Scientist: The target is the Holliday junction resolvase RecU from Eubacteriales: MSNKSTGTAFEREFSQMLSDNGFWAHCLSDNRNGQPFDVIAARNGATYVFDCKDCQGDAFLLSRIEENQHNAMTLWSMTGNKQGLFVVRIQETVIIVPHRMLTIMKENGSKQVRYKELLRCGRTFNQWMEHQNKLDKQVTQCR

The starting nanobody, numbered sequentially, is: QVQLQESGGGLVQPGGSLRLSCAASGTPISLLEMGWYRQAPGKERELVASIFNNGSTKYAESVEGRFTISRDNVKNTLYLQMNSLKPEDTAMYYCRDLIFDSWGQGTQVTVSS

Modelled complex:
């Protein structure tokens, strides 16, 4: 199978959401062995990687975090970049969850995270954008 | 997500003690990894102490043996016990959540005679 296919519709939608908010964003192409990240984006000197998970029910199964994705996120964090992020669309809401949060929940024995708990252990897209705008102000105005 | 608010700073004499508090809301502190940072005038912000999810801790060399980081999961609060304070410890102290990369507003500690 060729690696010429584009990402899923959700990956493209999320990439567009980032672009609409002033990020340079790019969907990584599928490859034959799976991809470590779905979207890479940058703004104001910071680079982010995302893995997108589109959920049809009210629970995100932690088994959907594949070992290659976990390992890629771990390696990414060791480069001095901000940790990788999981973008979970669930109940028509986009929730951004840090890789480390999901790792902690899995280590604590959780098998899944329901919608209401994702709201507590992550950020909605709007909350995440508010945080990003706060960070940008600190960088540009920090003495 | 999480919001953080520090308290407990103040003026203290050399050799004295203070306990800083950082109240967290939004996320149980038992799920977080957190730290204390400080920034003296004209200097870069530096790590003072960290506490990880498994309870392990890490300290800057300059404060090891004098400062103790701890948490209270019931009160959802992070603490920094600072003993044997020195003028060099004078700084604005910040609480930070390492998971969401959130910062508190800071609390001033001033050590002078």
């Amino acid at each position: 199978m060729s690696n010429k296919s584009t990402g899923t519709a959700f990956e493209r939608e999320f990439s567009q959401m980032l672009s609409d908010n002033g990020f340079w964003a790019h969907c990584l192409s599928d490859n034959r062995n799976g991809q470590p990240f779905d979207v890479i984006a940058a703004r104001n000197g910071a680079t982010y990687v995302f893995d997108c998970k589109d959920c049809q029910g009210d629970a995100f199964l932690l088994s959907r975090i594949e070992e290659n994705q976990h390992n890629a996120m771990t390696l990414w964090s060791m480069t001095g970049n901000k940790q990788g992020l999981f973008v979970v669309r669930i109940q028509e809401t986009v929730i951004i969850v840090p890789h480390r949060m999901l790792t902690i929940m899995k280590e604590n024995g959780s098998k899944q995270v329901r919608y209401k708990e994702l709201l507590r252990c992550g950020r909605t897209f709007n909350q995440w954008m508010e945080h990003q705008n706060k960070l940008d102000k600190q960088v540009t105005q920090c003495r | 997500q999480v919001q953080l608010q520090e308290s407990g700073g103040g003026l203290v004499q050399p050799g004295g003690s203070l306990r800083l508090s950082c109240a967290a809301s939004g996320t149980p502190i038992s799920l977080l990894e957190m730290g204390w940072y400080r920034q003296a005038p004209g200097k870069e912000r530096e790590l003072v102490a960290s506490i990880f999810n498994n309870g392990s801790t890490k300290y800057a060399e300059s404060v090891e043996g004098r400062f103790t980081i701890s948490r209270d999961n019931v009160k959802n609060t992070l603490y920094l016990q600072m003993n044997s304070l020195k003028p060099e410890d004078t700084a604005m102290y910040y609480c930070r959540d390492l998971i969401f990369d959130s910062w508190g507003q800071g609390t001033q500690v001033t050590v002078s005679s």

How does it sit?

Colleague: Every structure and binding effect here is computed, not measured. The binder's CDR3 lays Ile99 and Phe100 against the target's Pro98 and Met101, while its Glu33 and Asp101 form salt bridges with target Arg100 and Lys82. Its N-terminal Gln1 hydrogen-bonds along the target's Arg120 to Arg123 stretch.

Scientist: What does swapping the binder's Asp101 to Glu do?

Colleague: It is predicted to strengthen binding. This CDR3 residue keeps its salt bridge to target Lys82 and loses a backbone hydrogen bond to His131. The longer side chain may reach the lysine more comfortably. Glu101 carries forward.

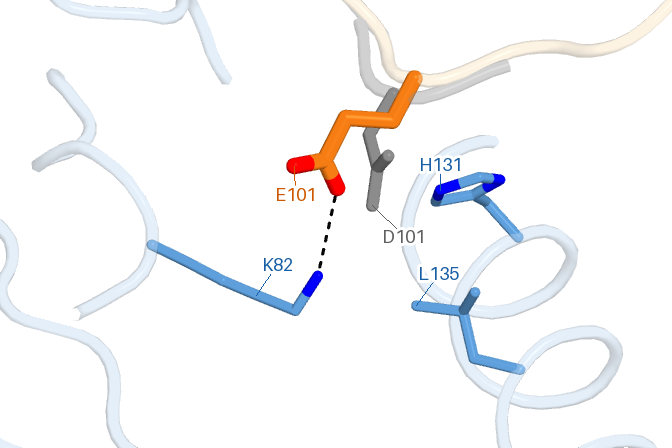
Asp101 to Glu near target Lys82, His131 and Leu135, with the old side chain gray, the new orange and the target blue. Here and below, any dashes link polar atoms that lie close in one sampled model; the description keeps to bonds found in a majority of the models.

Scientist: Next, Pro28 to Glu, Leu31 to Lys and Ile99 to Met?

Colleague: Predicted affinity falls sharply. The original residues rested on target Arg120, Met101 and the patch around Pro98, respectively. The new design has no reliable placement, so no single swap can be blamed.

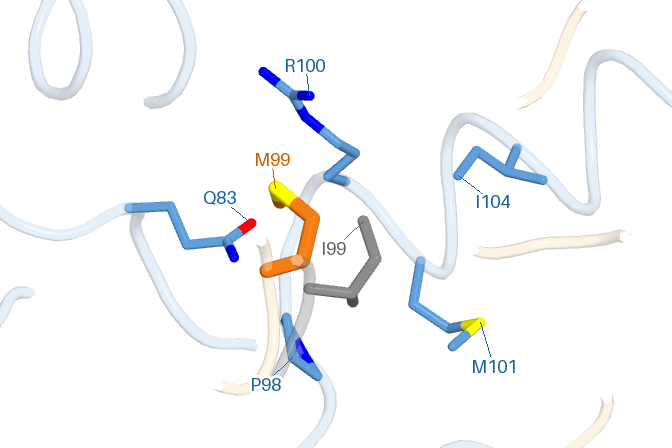
Ile99 to Met, overlaid on the earlier pose, near target Pro98, Arg100 and Met101.

Scientist: And Phe100 to Leu in CDR3?

Colleague: That scores above the best design so far. Leucine still packs on target Pro98, Met101 and Cys121, giving up the ring's packing on Gly122 and Arg123. The binder's Leu31 also gains contact with target Met105, so a smaller hydrophobic residue may let its neighbors settle. Leu100 stays.

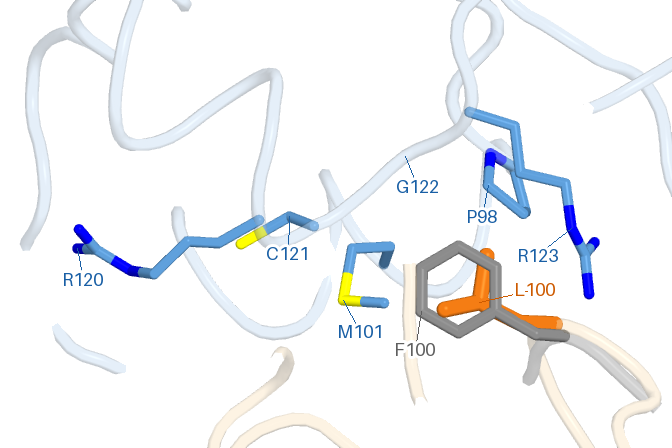
Phe100 to Leu beside target Pro98, Met101, Cys121 and Arg123.

Scientist: What about Leu31 to Tyr, Glu33 to Asp and Asn53 to Ser?

Colleague: The modelled interaction gets stronger. In CDR1, Tyr31 keeps target Met105 and trades Met101 for Cys121, while Asp33 preserves the salt bridge to Arg100. In CDR2, Ser53 still touches target Ile104 and adds a hydrogen bond to Arg100. The binder's Thr27 also picks up target Cys121, which Leu100 leaves. The credit can't be divided, and all three swaps carry forward.

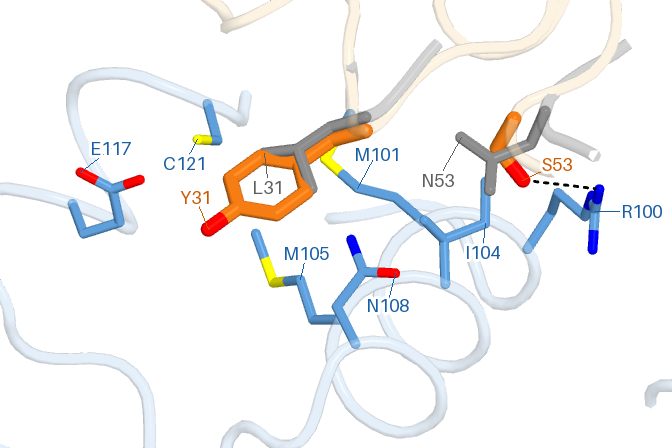
Leu31 to Tyr and Asn53 to Ser near target Arg100, Ile104, Met105 and Cys121.

Scientist: How does Leu32 to Phe fare in CDR1?

Colleague: Predicted binding is much weaker. Leucine only grazed target Met101 and Ile104. Phenylalanine packs on Met101, but the binder's Pro28 loses target Arg120, so the ring may displace the loop.

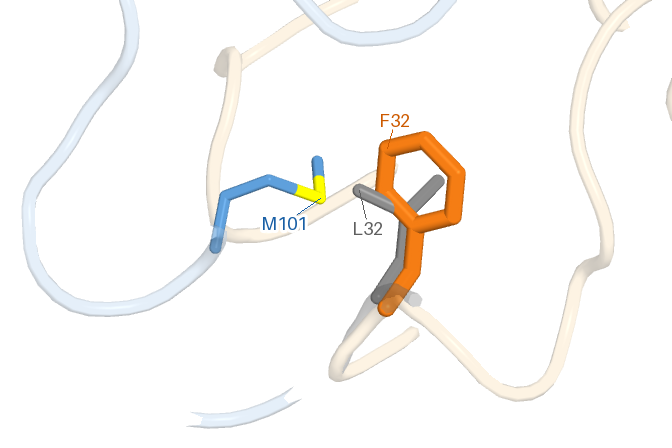
Leu32 to Phe beside target Met101.

Scientist: Suppose we combine Thr27 to Trp, Asp33 to Trp and Ile99 to Met?

Colleague: That scores far below the best design so far, and its docking is uncertain. The swaps remove Thr27's hydrogen-bonding hydroxyl, Asp33's charge opposite target Arg100 and Ile99's branched shape. Any of these could matter.

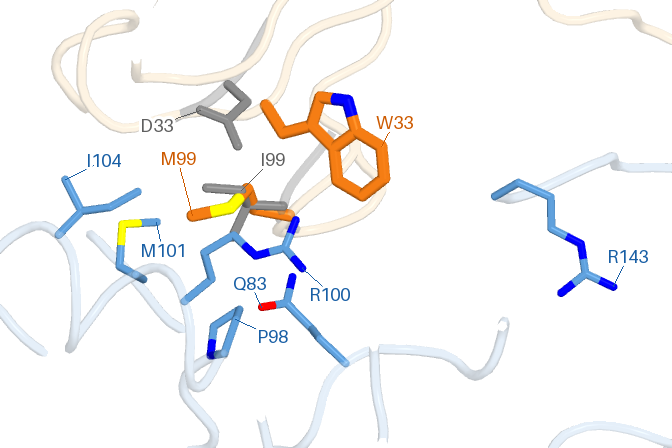
Ile99 to Met and Asp33 to Trp near target Gln83, Pro98, Arg100 and Met101.

Scientist: And Gly26 to Pro in CDR1?

Colleague: Predicted affinity is about unchanged. Proline keeps the backbone hydrogen bond to target Arg120 and adds packing there, while the binder's Thr27 loses its bond to target Cys121. Gains and losses may cancel. Gly26 remains.

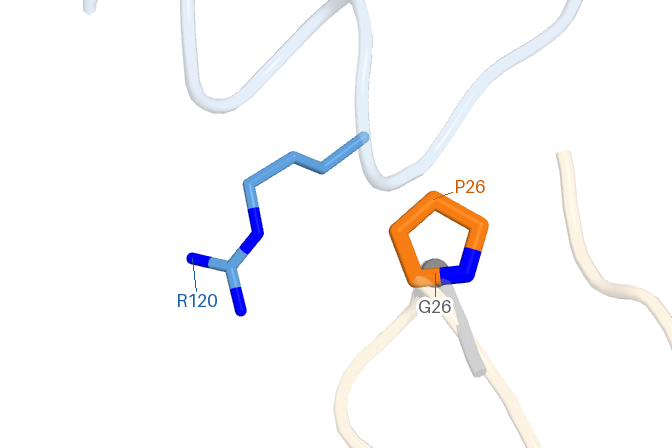
Gly26 to Pro beside target Arg120.

Scientist: What happens with Thr27 to Val?

Colleague: It is predicted to weaken binding. Valine is similar in size and still packs on target Cys121, but has no hydroxyl to bond with the backbone of Arg120 and Cys121. That suggests the hydroxyl helps anchor CDR1.

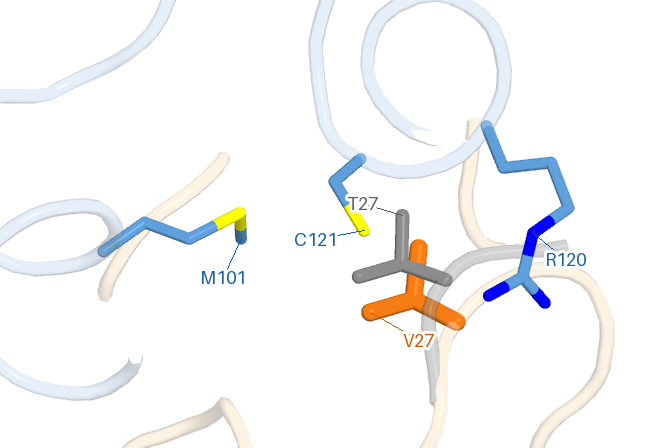
Thr27 to Val near target Met101, Arg120 and Cys121.

Scientist: And next door, Pro28 to Asp?

Colleague: The modelled interaction gets much weaker. Proline packed on target Arg120, whereas aspartate hardly reaches it despite the opposite charge. The binder's Gln1 also loses hydrogen bonds to target Arg120, Gly122 and Arg123. Proline's rigid ring may keep this region aligned.

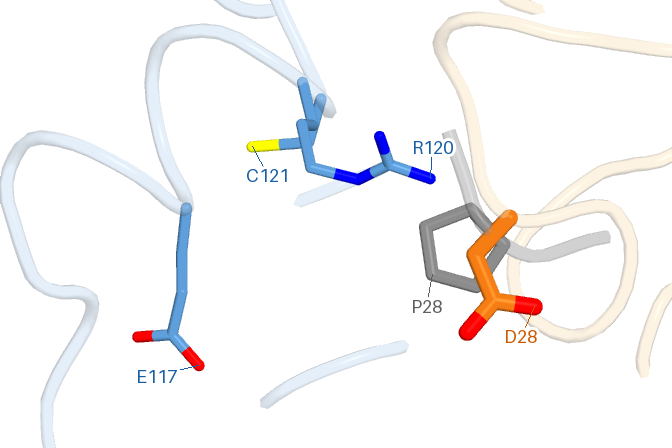
Pro28 to Asp near target Glu117, Arg120 and Cys121.

Scientist: How about Tyr31 to His?

Colleague: Predicted affinity drops steeply. Tyrosine lay against target Met105 and Cys121, while histidine only brushes Met105 and nearby residues. The binder's Thr27 and Pro28 lose contacts too. A smaller, more polar ring probably suits this nonpolar surface less well.

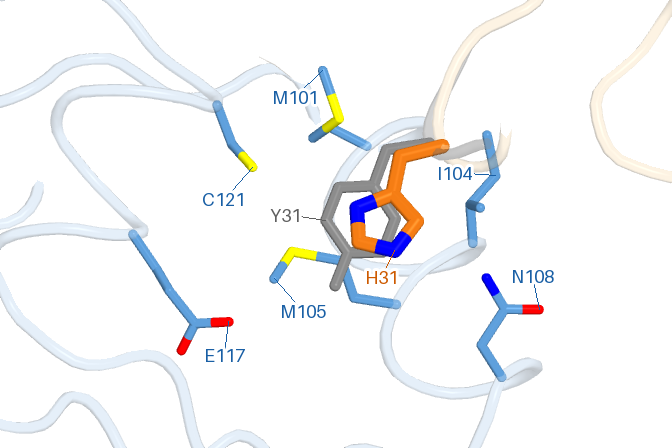
Tyr31 to His near target Met101, Ile104, Met105 and Cys121.

Scientist: What of Gly26 to Lys, Pro28 to Thr and Leu98 to Gln?

Colleague: Predicted binding is far weaker. Lys26 and Thr28 give up a backbone hydrogen bond and packing, respectively, at target Arg120. Gln98 in CDR3 loses leucine's faint contact with target Gln83. The binder's Gln1 loses backbone bonds, as with Asp28, though no swap is isolated here.

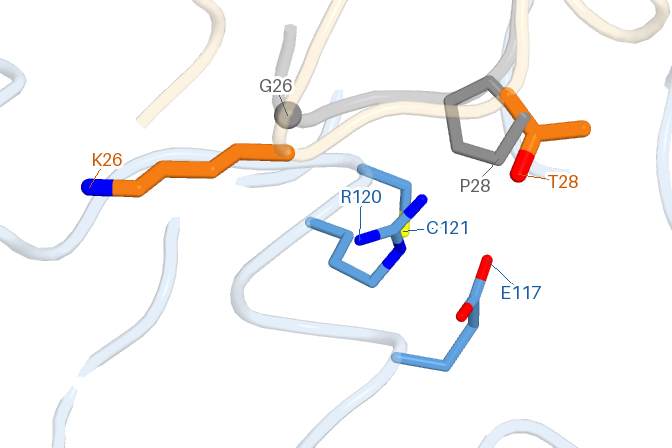
Pro28 to Thr and Gly26 to Lys near target Glu117, Arg120 and Cys121.

Scientist: And Leu100 to Val?

Colleague: It scores far below the best design so far. Valine keeps target Pro98 and the backbone bond to Arg123, but its packing shifts from Met101 to Arg123. The binder's Gly26 also loses its bond to target Arg120. Valine may be too short to fill this site.

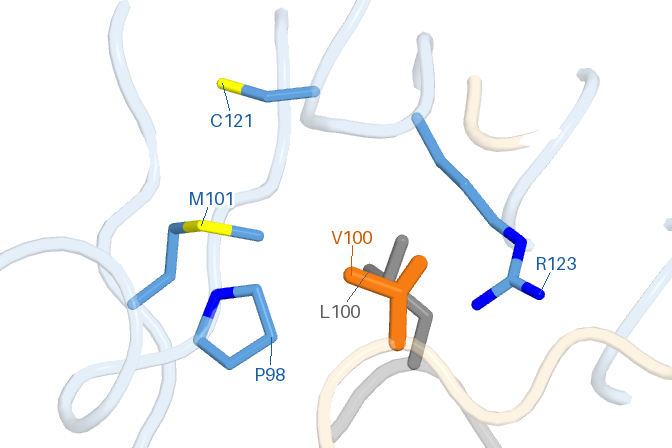
Leu100 to Val among target Pro98, Met101, Cys121 and Arg123.

Scientist: What about Gly26 to Asn, Ser53 to Gly and Leu100 to Ile?

Colleague: Together they are predicted to weaken binding greatly. Asn26 loses the backbone bond to target Arg120, and Gly53 loses serine's bond to Arg100 and its packing on Ile104. Ile100 keeps leucine's contacts, so the first two swaps look more suspect, though isoleucine's different branching could contribute.

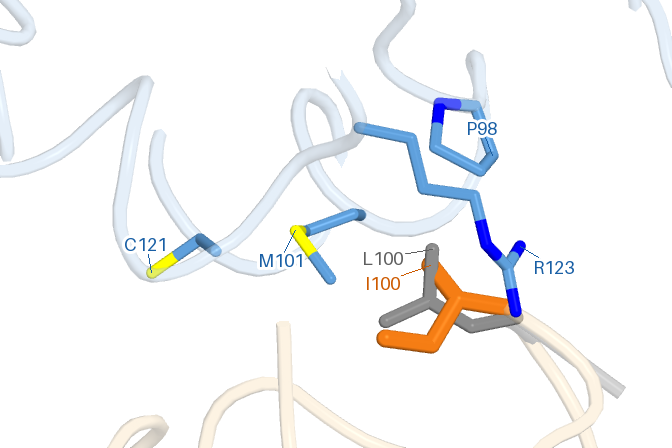
Leu100 to Ile among target Pro98, Met101, Cys121 and Arg123.

Scientist: What does Ile99 to Tyr do in CDR3?

Colleague: Predicted affinity plunges. Isoleucine nestled against target Pro98, Arg100 and Met101, with its backbone bonded to Gln83. With tyrosine there is no trustworthy pose to inspect, but the ring may be too bulky.

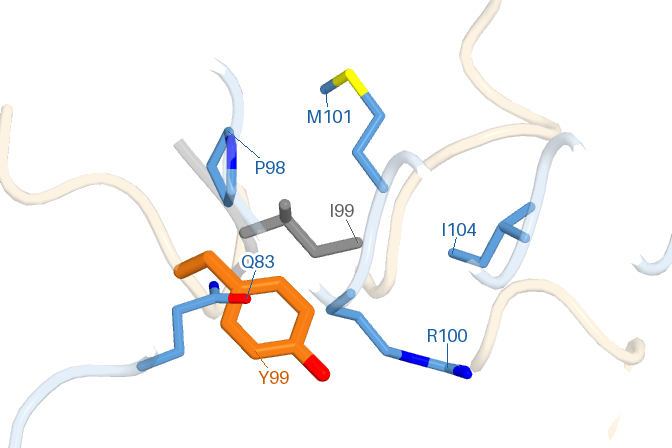
Ile99 to Tyr, overlaid on the earlier pose, near target Gln83, Pro98, Arg100 and Met101.

Scientist: And Ile99 to Val, Leu100 to Phe and Glu101 to Asp?

Colleague: The modelled interaction becomes far weaker. Val99 keeps isoleucine's contacts and Phe100 touches more target residues than leucine, but Asp101 loses the salt bridge to target Lys82. CDR1 also loses contacts with target Arg120 and Cys121. Two of these swaps undo earlier gains, so valine's own effect is unclear.

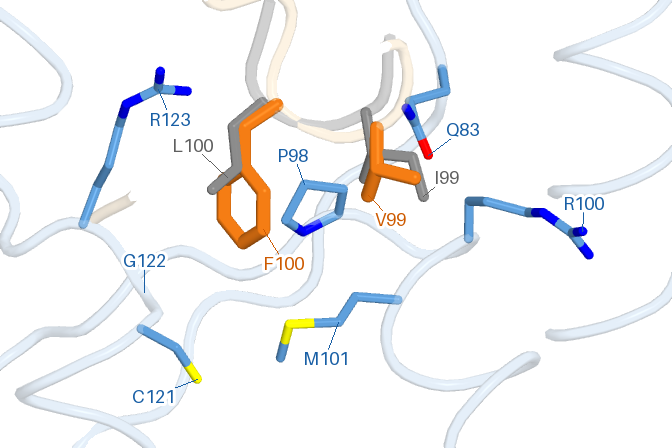
Leu100 to Phe and Ile99 to Val near target Pro98, Arg100, Met101 and Arg123.

Scientist: Which design comes out best overall?

Colleague: The one with Tyr31, Asp33, Ser53, Leu100 and Glu101. It scores far above the start, and its interface is confidently predicted.

Its sequence is: QVQLQESGGGLVQPGGSLRLSCAASGTPISYLDMGWYRQAPGKERELVASIFSNGSTKYAESVEGRFTISRDNVKNTLYLQMNSLKPEDTAMYYCRDLILESWGQGTQVTVSS

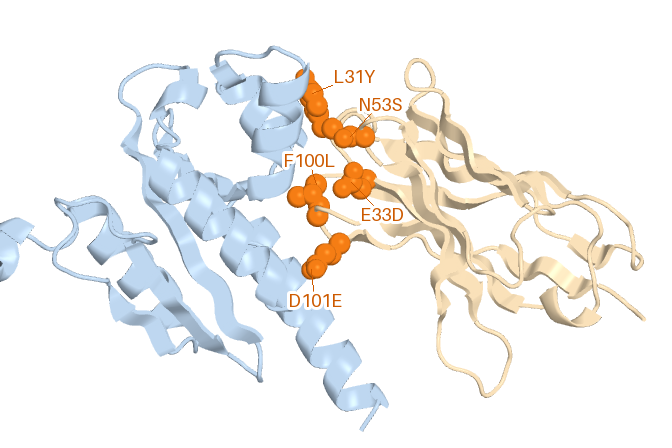
The final complex, target pale blue and binder pale orange, with side chains changed from the start as orange spheres.

Scientist: So what does this target want from a binder?

Colleague: The predictions favor medium-sized aliphatic side chains, Ile99 and Leu100, against the target's Pro98 and Met101. Around them they favor acids, Glu101 facing target Lys82 and Asp33 facing Arg100, with Ser53 also bonding to that arginine, though Asp33 and Ser53 are never assessed alone. Along the target's Arg120 to Arg123 stretch, they favor Gln1's backbone bonds, Thr27's hydroxyl, Pro28's ring and glycine or proline at binder position 26. Tyr31's large ring suits target Met105 and Cys121.

They disfavor aromatic bulk at binder positions 32 and 99, valine at 27 or 100, aspartate at 28 and histidine at 31. An added contact is no guarantee of stronger predicted binding, especially when CDR1 loses its hold on target Arg120.